# Designing a minibinder for a Mycetocola reblochoni ABM domain-containing protein

The target is an ABM domain-containing protein from Mycetocola reblochoni.

Target sequence: MTLLSILDIRVPPERVDDLVSRYVGDGVLEASGALTADLAVDDDGSGRVVVTAVWPDRDAYAAWEESPVRTRFAHAIAAAVEGEITASGRTLELVHRS

Starting binder sequence: SRLLSREAISEFIEELEAEVGKEEAEEIVEKMKEAADRKGITSERFVDVYEKVKVLQKGKPGMLAKELKYIIEQAKKEGKSTEDAIDIFFEDFQ

Here is the predicted structure of the unmutated complex.
Amino acid sequence: MTLLSILDIRVPPERVDDLVSRYVGDGVLEASGALTADLAVDDDGSGRVVVTAVWPDRDAYAAWEESPVRTRFAHAIAAAVEGEITASGRTLELVHRS
Amino acid sequence: SRLLSREAISEFIEELEAEVGKEEAEEIVEKMKEAADRKGITSERFVDVYEKVKVLQKGKPGMLAKELKYIIEQAKKEGKSTEDAIDIFFEDFQ
């Protein structure tokens, strides 16, 4: 069963570029093992950052979520981004993709 | 606040005890205190990073302790000390 994961992060608007730079520069999405992944920011200048990824199955997603590599990235992001961070996430069954 | 800082440190120590056992966790915590002092890493800095990692991990407990355990395990495979592993762990805190 193919999964779509959504991670919704909020940082101070002036820190969005820092967060994006860490995600891109550290190769976070490339290390994940996802089939595809995207990092997007709100186009209205808010501090909202959304990460989506497509996974071949729940085991692939779970392996990433439990990975110490993911924690190393989270650790690096936490250390680099000043100010408050909030985040939430969920998974969905991906039933159609063009 | 000061009370929240104490709670976060106690939570981390408990999480580390769950990963490696109480005796080994005590040894690791002693070495962490020594390294943090040498590197100028304050309790407030540690707590800030600890809480943000929990947020980025969607509230999952124990993730930072698991990362430290992993770094220690990799260091052992490479013939490096626990102190070397702790220095690596703390690189991002500076």

Every structure and binding effect described here is predicted by computation, not measured.

## 1. R45F

Would R45F, in the binder's third helix, hurt how it sticks to the target?

Prediction: No, likely no real effect.

The binder's Arg45 rests against target Ala79 and hydrogen-bonds to its backbone. Phenylalanine gives up the bond but keeps the packing, while binder Val49 gains contact with target Ala78. Nonpolar contact may make up for the lost bond. The starting design remains the reference, the best design so far, on which each new variant is built.

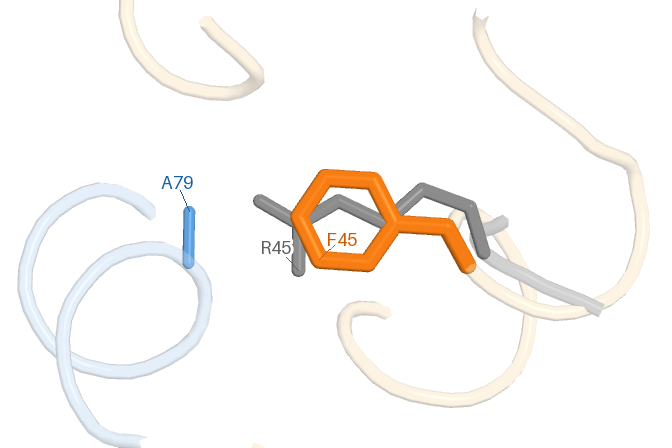
R45F beside target Ala79, with the old side chain gray, the new one orange and the target blue. Only one of the repeated predictions is pictured each time, with dashes for its possible hydrogen bonds; the description keeps to bonds found in a majority of the models.

## 2. Q57N

Does Q57N, in helix 3, reduce binding to the target?

Prediction: No, it increases it greatly.

Binder Gln57 hydrogen-bonds to target Arg70 and Thr71. Asparagine, one methylene shorter, keeps only the bond to Arg70, and binder Leu64 eases away from target His75. The shorter amide may fit more comfortably against the target helix, though the contacts alone do not explain so large a gain. This variant becomes the reference.

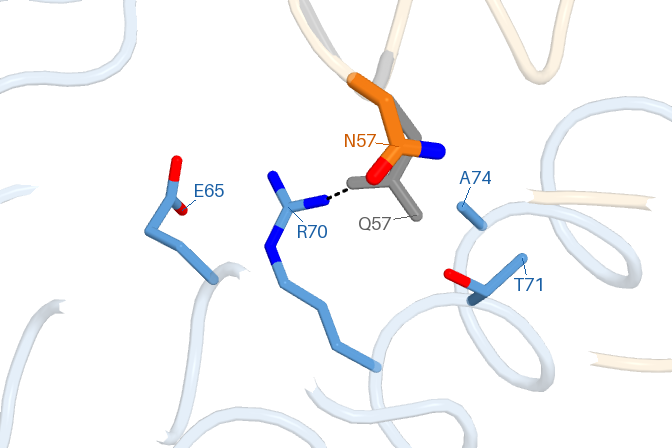
Q57N with target Glu65, Arg70, Thr71 and Ala74.

## 3. V49N

Does V49N, in helix 3, make this design a weaker binder?

Prediction: Yes, weaker.

Binder Val49 sits against target Ala79, whereas asparagine only grazes Ala78 and Ala79. Some packing appears elsewhere, but the binder loses Arg45's hydrogen bond, Leu56's contact with target Ala78 and Asp92's with target Ala76. A polar amide probably suits these alanine methyl groups poorly. Valine stays.

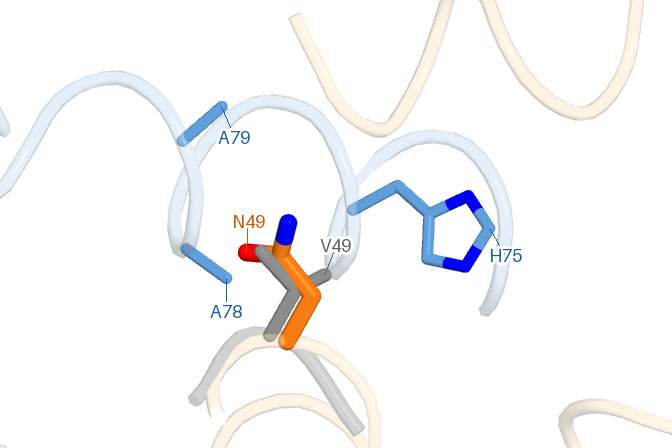
V49N with target His75, Ala78 and Ala79.

## 4. K52M

Does K52M, in helix 3, leave binding unchanged?

Prediction: No, binding goes down sharply.

Binder Lys52 lays its chain along target Ala78 and Ile85 and hydrogen-bonds to the loop backbone at Val81 and Gly83. Methionine has a similar reach but cannot donate those bonds, which may be what anchors the binder here. The variant cannot be placed reliably on the target, so its contacts are unknown. Lysine stays.

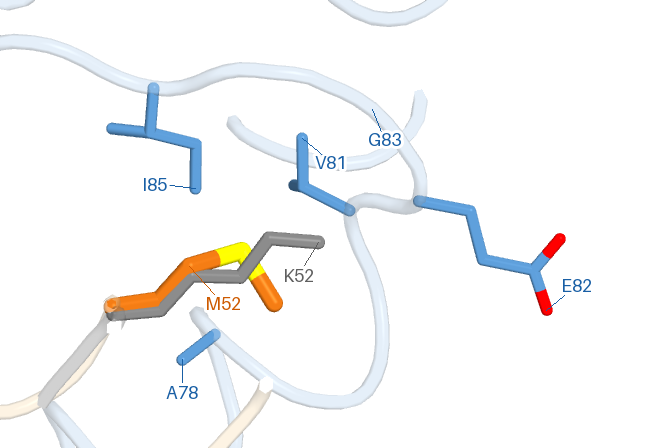
K52M with target Ala78, Val81, Gly83 and Ile85.

## 5. L64T

Would L64T, in helix 4, hurt the binder's hold on the target?

Prediction: No, it should help, actually.

Binder Leu64 only brushes target Thr71 and His75, and threonine brushes Thr71 alone. The gains lie elsewhere: binder Tyr70 meets target Val69, and binder Glu91 forms a salt bridge with target Arg72. A smaller side chain may let the surrounding interface settle. L64T joins Q57N in the reference.

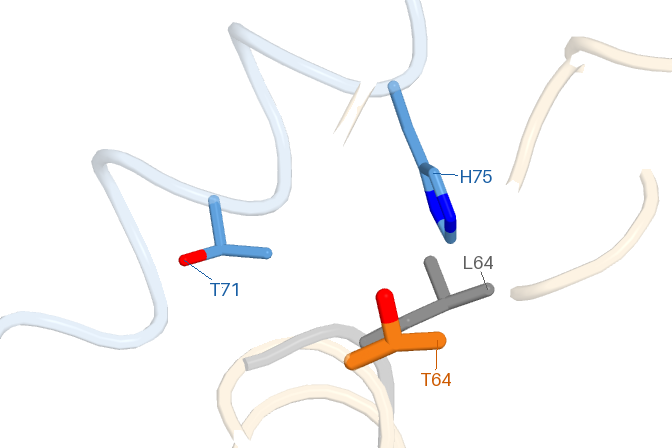
L64T with target Thr71 and His75.

## 6. F93Q

Does F93Q, in helix 5, reduce binding to the target?

Prediction: No, it increases it.

The ring of binder Phe93 lies against target His75. Glutamine hydrogen-bonds to that histidine instead, and neighbouring binder Asp92 gains a salt bridge with target Arg22. Histidine can accept either aromatic or polar partners, and a polar one seems to suit it from this position. The edit is carried into the reference.

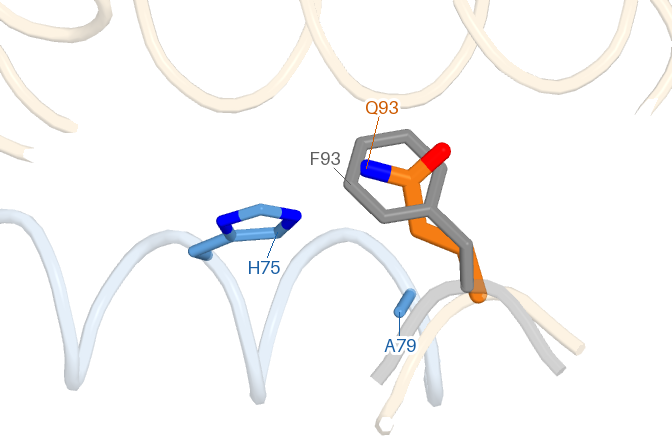
F93Q with target His75 and Ala79.

## 7. K58G

Does K58G, in the loop after helix 3, make this a weaker binder?

Prediction: No, binding is about the same.

Binder Lys58 hydrogen-bonds to target Tyr61, pairs with Glu65 and touches Ser88, but it also sits near the target's positive Arg70. Glycine makes no lasting contact. Relief from that repulsion may offset the lost attractions. The reference keeps lysine.

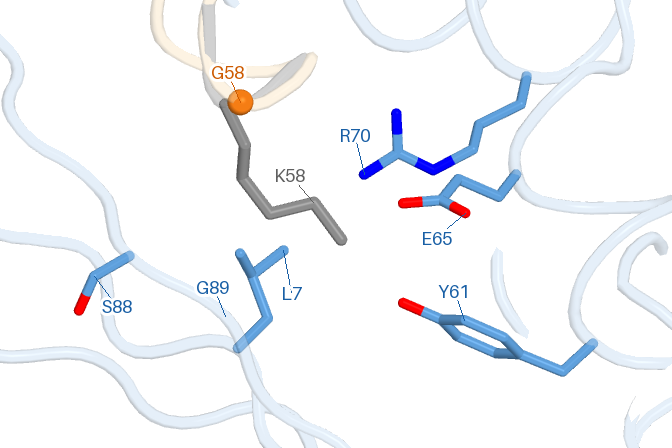
K58G with target Tyr61, Glu65, Arg70 and Ser88.

## 8. V49Y

Does V49Y, in helix 3, leave binding unchanged?

Prediction: No, binding falls a long way.

In the reference, binder Val49 nestles against target His75 and Ala79. Tyrosine hydrogen-bonds to His75 and covers Ala78 and Ala79, and binder helix 4 gains contacts too. However, binder Arg45 loses its hydrogen bond, and binder Leu56 parts from target Ile9. The large ring probably disturbs how helix 3 sits, at a cost the new contacts cannot repay. The edit is dropped.

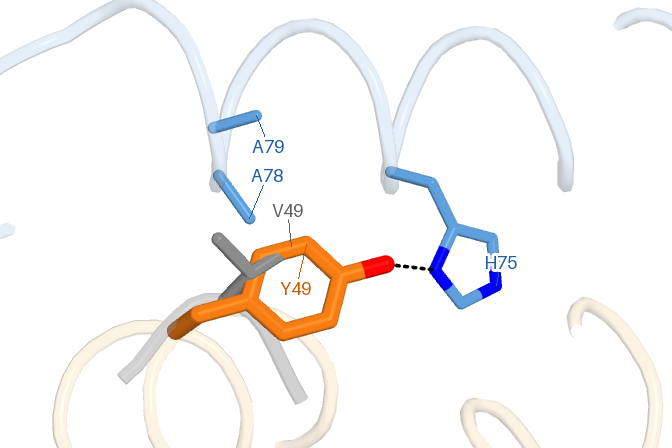
V49Y with target His75, Ala78 and Ala79.

## 9. R45G

Would R45G, in helix 3, hurt how this binder sticks?

Prediction: Yes, it is expected to hurt.

Glycine keeps neither the packing nor the hydrogen bond of binder Arg45 with target Ala79. The salt bridges from binder Glu91 to target Arg72 and binder Asp92 to target Arg22 also go. Since phenylalanine is tolerated in the starting design, covering Ala79 seems to matter more than bonding to it. Glycine may also loosen the helix. Arginine stays.

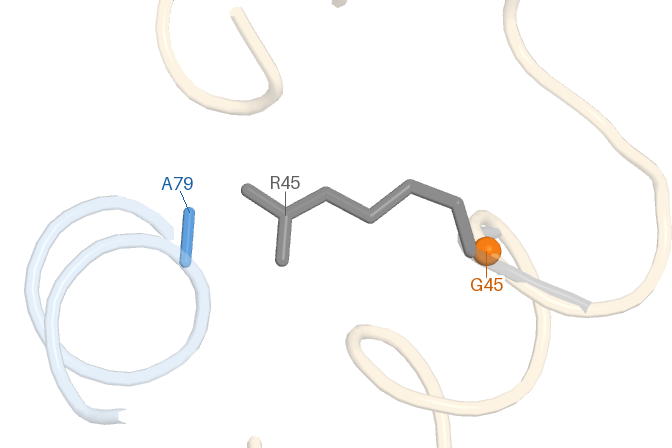
R45G with target Ala79.

## 10. N57R

Does N57R, in helix 3, reduce binding to the target?

Prediction: Yes, it reduces it greatly.

Binder Asn57 hydrogen-bonds to target Arg70. Arginine bonds instead to target Thr71 and the backbone of Glu65, and presses against Ala74 and Arg70, bringing like charges together. Among other rearrangements, binder Leu56 loses target Ala78. Repulsion is a likely cause, and the comparison with glutamine suggests that extra length is unwelcome too. Asparagine stays.

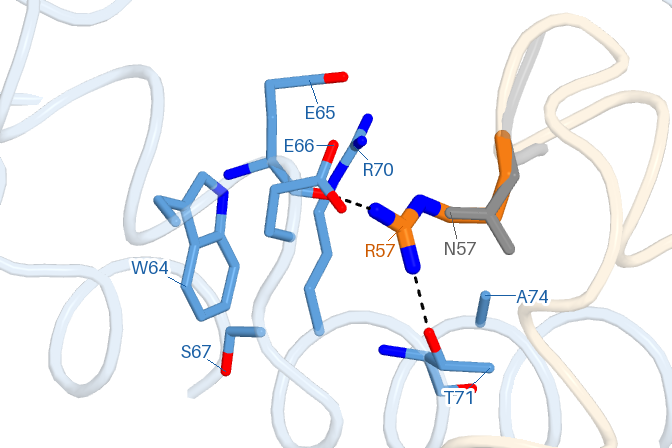
N57R with target Glu65, Arg70, Thr71 and Ala74.

## 11. M63I

Does M63I, in helix 4, make this design a weaker binder?

Prediction: Yes, it weakens it.

Binder Met63 leans on target Glu66, while isoleucine meets Thr71 instead. Binder Leu56 loses target Ile9, and binder Lys58 moves away from target Ser88 and Arg70. The stiffer, branched side chain may nudge this region out of a fit that flexible methionine allows. The reference keeps methionine.

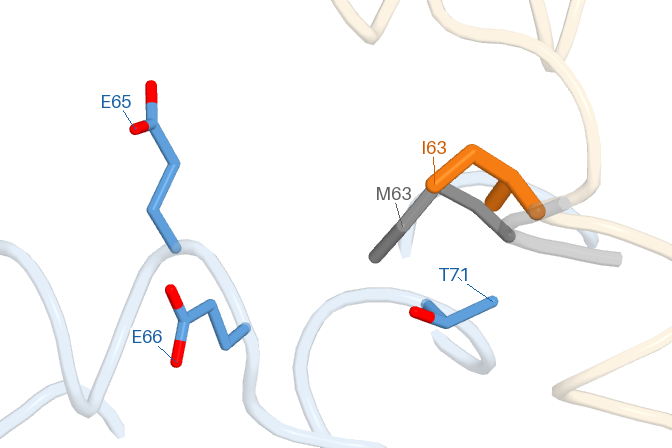
M63I with target Glu65, Glu66 and Thr71.

## 12. K60R

Does K60R, in the loop between helices 3 and 4, leave binding unchanged?

Prediction: Yes, essentially unchanged.

Binder Lys60 forms a salt bridge with target Glu65, and arginine does the same. Either positive group appears to serve beside this acidic residue. Lysine remains in the reference.

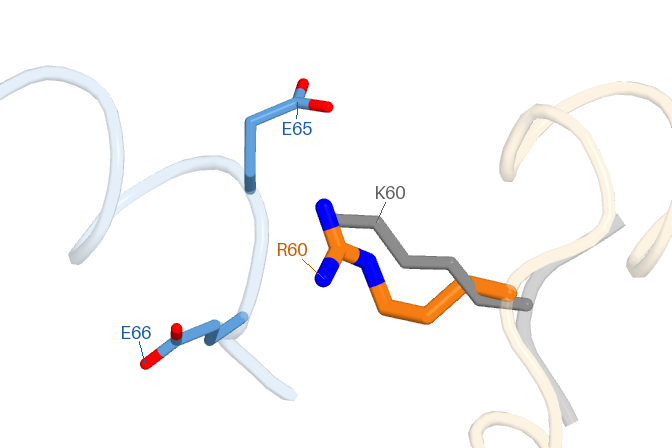
K60R with target Glu65 and Glu66.

## 13. E67R

Would E67R, in helix 4, hurt the binder's grip?

Prediction: Yes, it should hurt badly.

Binder Glu67 lies against target Thr71, Arg72 and His75, forming a salt bridge with Arg72 and a hydrogen bond with His75. Arginine retains only the packing against His75 and puts a positive charge beside Arg72. The binder shifts on the target, and its Leu56 loses a backbone hydrogen bond to target Arg70. Turning attraction into repulsion probably drives the shift. The edit is dropped.

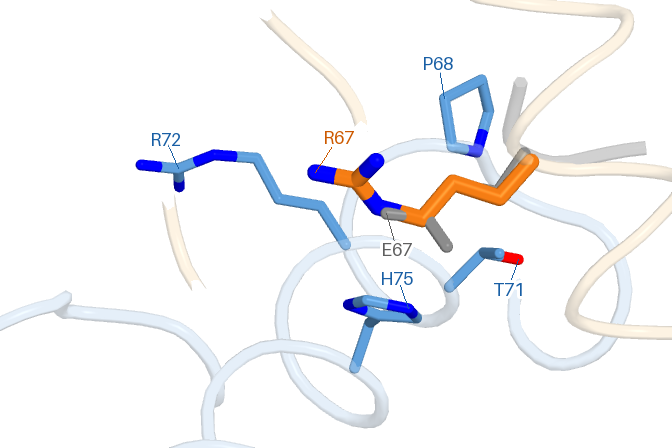
E67R with target Thr71, Arg72 and His75.

## 14. T64V

Does T64V, in helix 4, reduce binding to the target?

Prediction: No, binding holds.

Like binder Thr64, the similarly shaped valine only skims target Thr71. Binder Val53 gains target Ala74, while binder Lys58 loses target Ser88. Threonine's advantage over leucine thus seems to come from its compact shape, with little owed to its hydroxyl. Threonine stays.

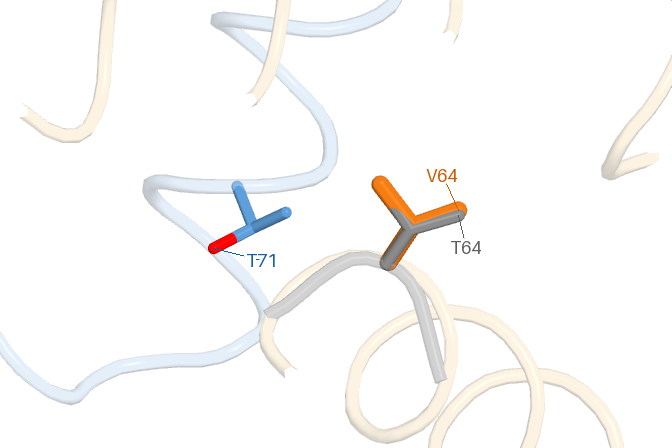
T64V with target Thr71.

## 15. E67Y

Does E67Y, in helix 4, make this a weaker binder of the target?

Prediction: Yes, weaker.

Tyrosine preserves the packing of binder Glu67 against target Thr71, Arg72 and His75, but not its salt bridge or hydrogen bond. Binder Ile71 and Glu91 also lose target Arg72, and binder Tyr70 loses target Val69. Negative beats neutral here, and positive fares worst, which points to charge pairing with Arg72. Glutamate stays.

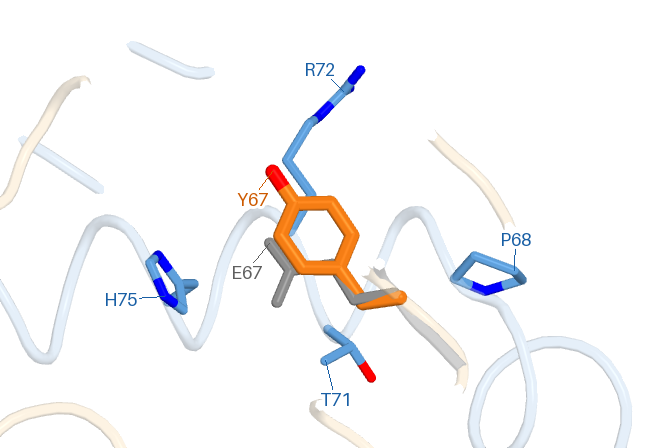
E67Y with target Thr71, Arg72 and His75.

## 16. V49F

Does V49F, in helix 3, leave binding unchanged?

Prediction: No, binding drops steeply.

Phenylalanine touches target His75 and Ala79, as binder Val49 does, and adds target Ala78. Yet binder Leu56 loses target Ile9, just as with tyrosine, and binder Asp92 loses target Ala76. Both rings fare poorly, so bulk is a likelier cause than tyrosine's hydroxyl. Valine stays.

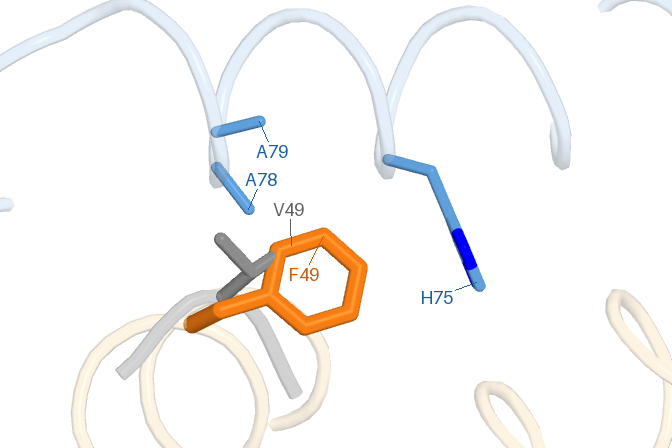
V49F with target His75, Ala78 and Ala79.

## What this target wants from a binder

The best design is Q57N+L64T+F93Q. It is predicted to bind far better than the start, with a confidently modelled interface.

Final sequence: SRLLSREAISEFIEELEAEVGKEEAEEIVEKMKEAADRKGITSERFVDVYEKVKVLNKGKPGMTAKELKYIIEQAKKEGKSTEDAIDIFFEDQQ

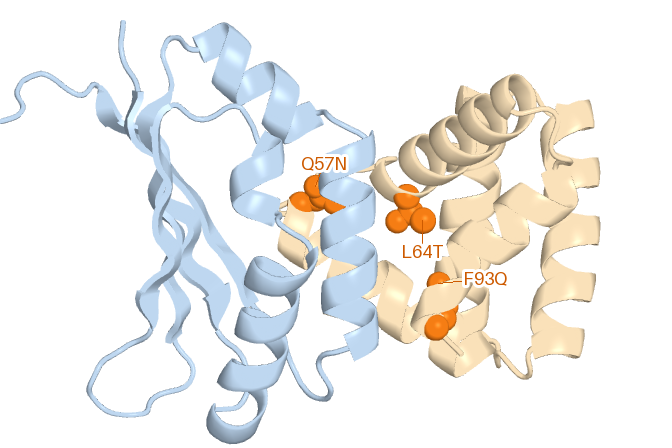
The final complex, with the target pale blue, the binder pale orange and the side chains changed by Q57N+L64T+F93Q as orange spheres.

On binder helix 3, the predictions favor a side chain at 45 large enough to cover target Ala79, a small nonpolar one at 49, lysine at 52 to bond with the target's loop backbone, and a short amide at 57 facing target Arg70. Binder Leu56, never edited, fills a nonpolar patch around target Ile9, Ile77 and Ile85, and several poorer variants disturb its contacts.

On helices 4 and 5, they favor flexible methionine at 63, a compact residue at 64, glutamate at 67 facing target Arg72, and glutamine at 93 to hydrogen-bond with target His75. The binder's loop is more forgiving, accepting glycine at 58 or arginine at 60.

They disfavor aromatic rings or asparagine at 49, glycine at 45, methionine at 52, isoleucine at 63 and loss of the negative charge at 67. Arginine is especially costly at 57 and 67, where it meets the target's own arginines.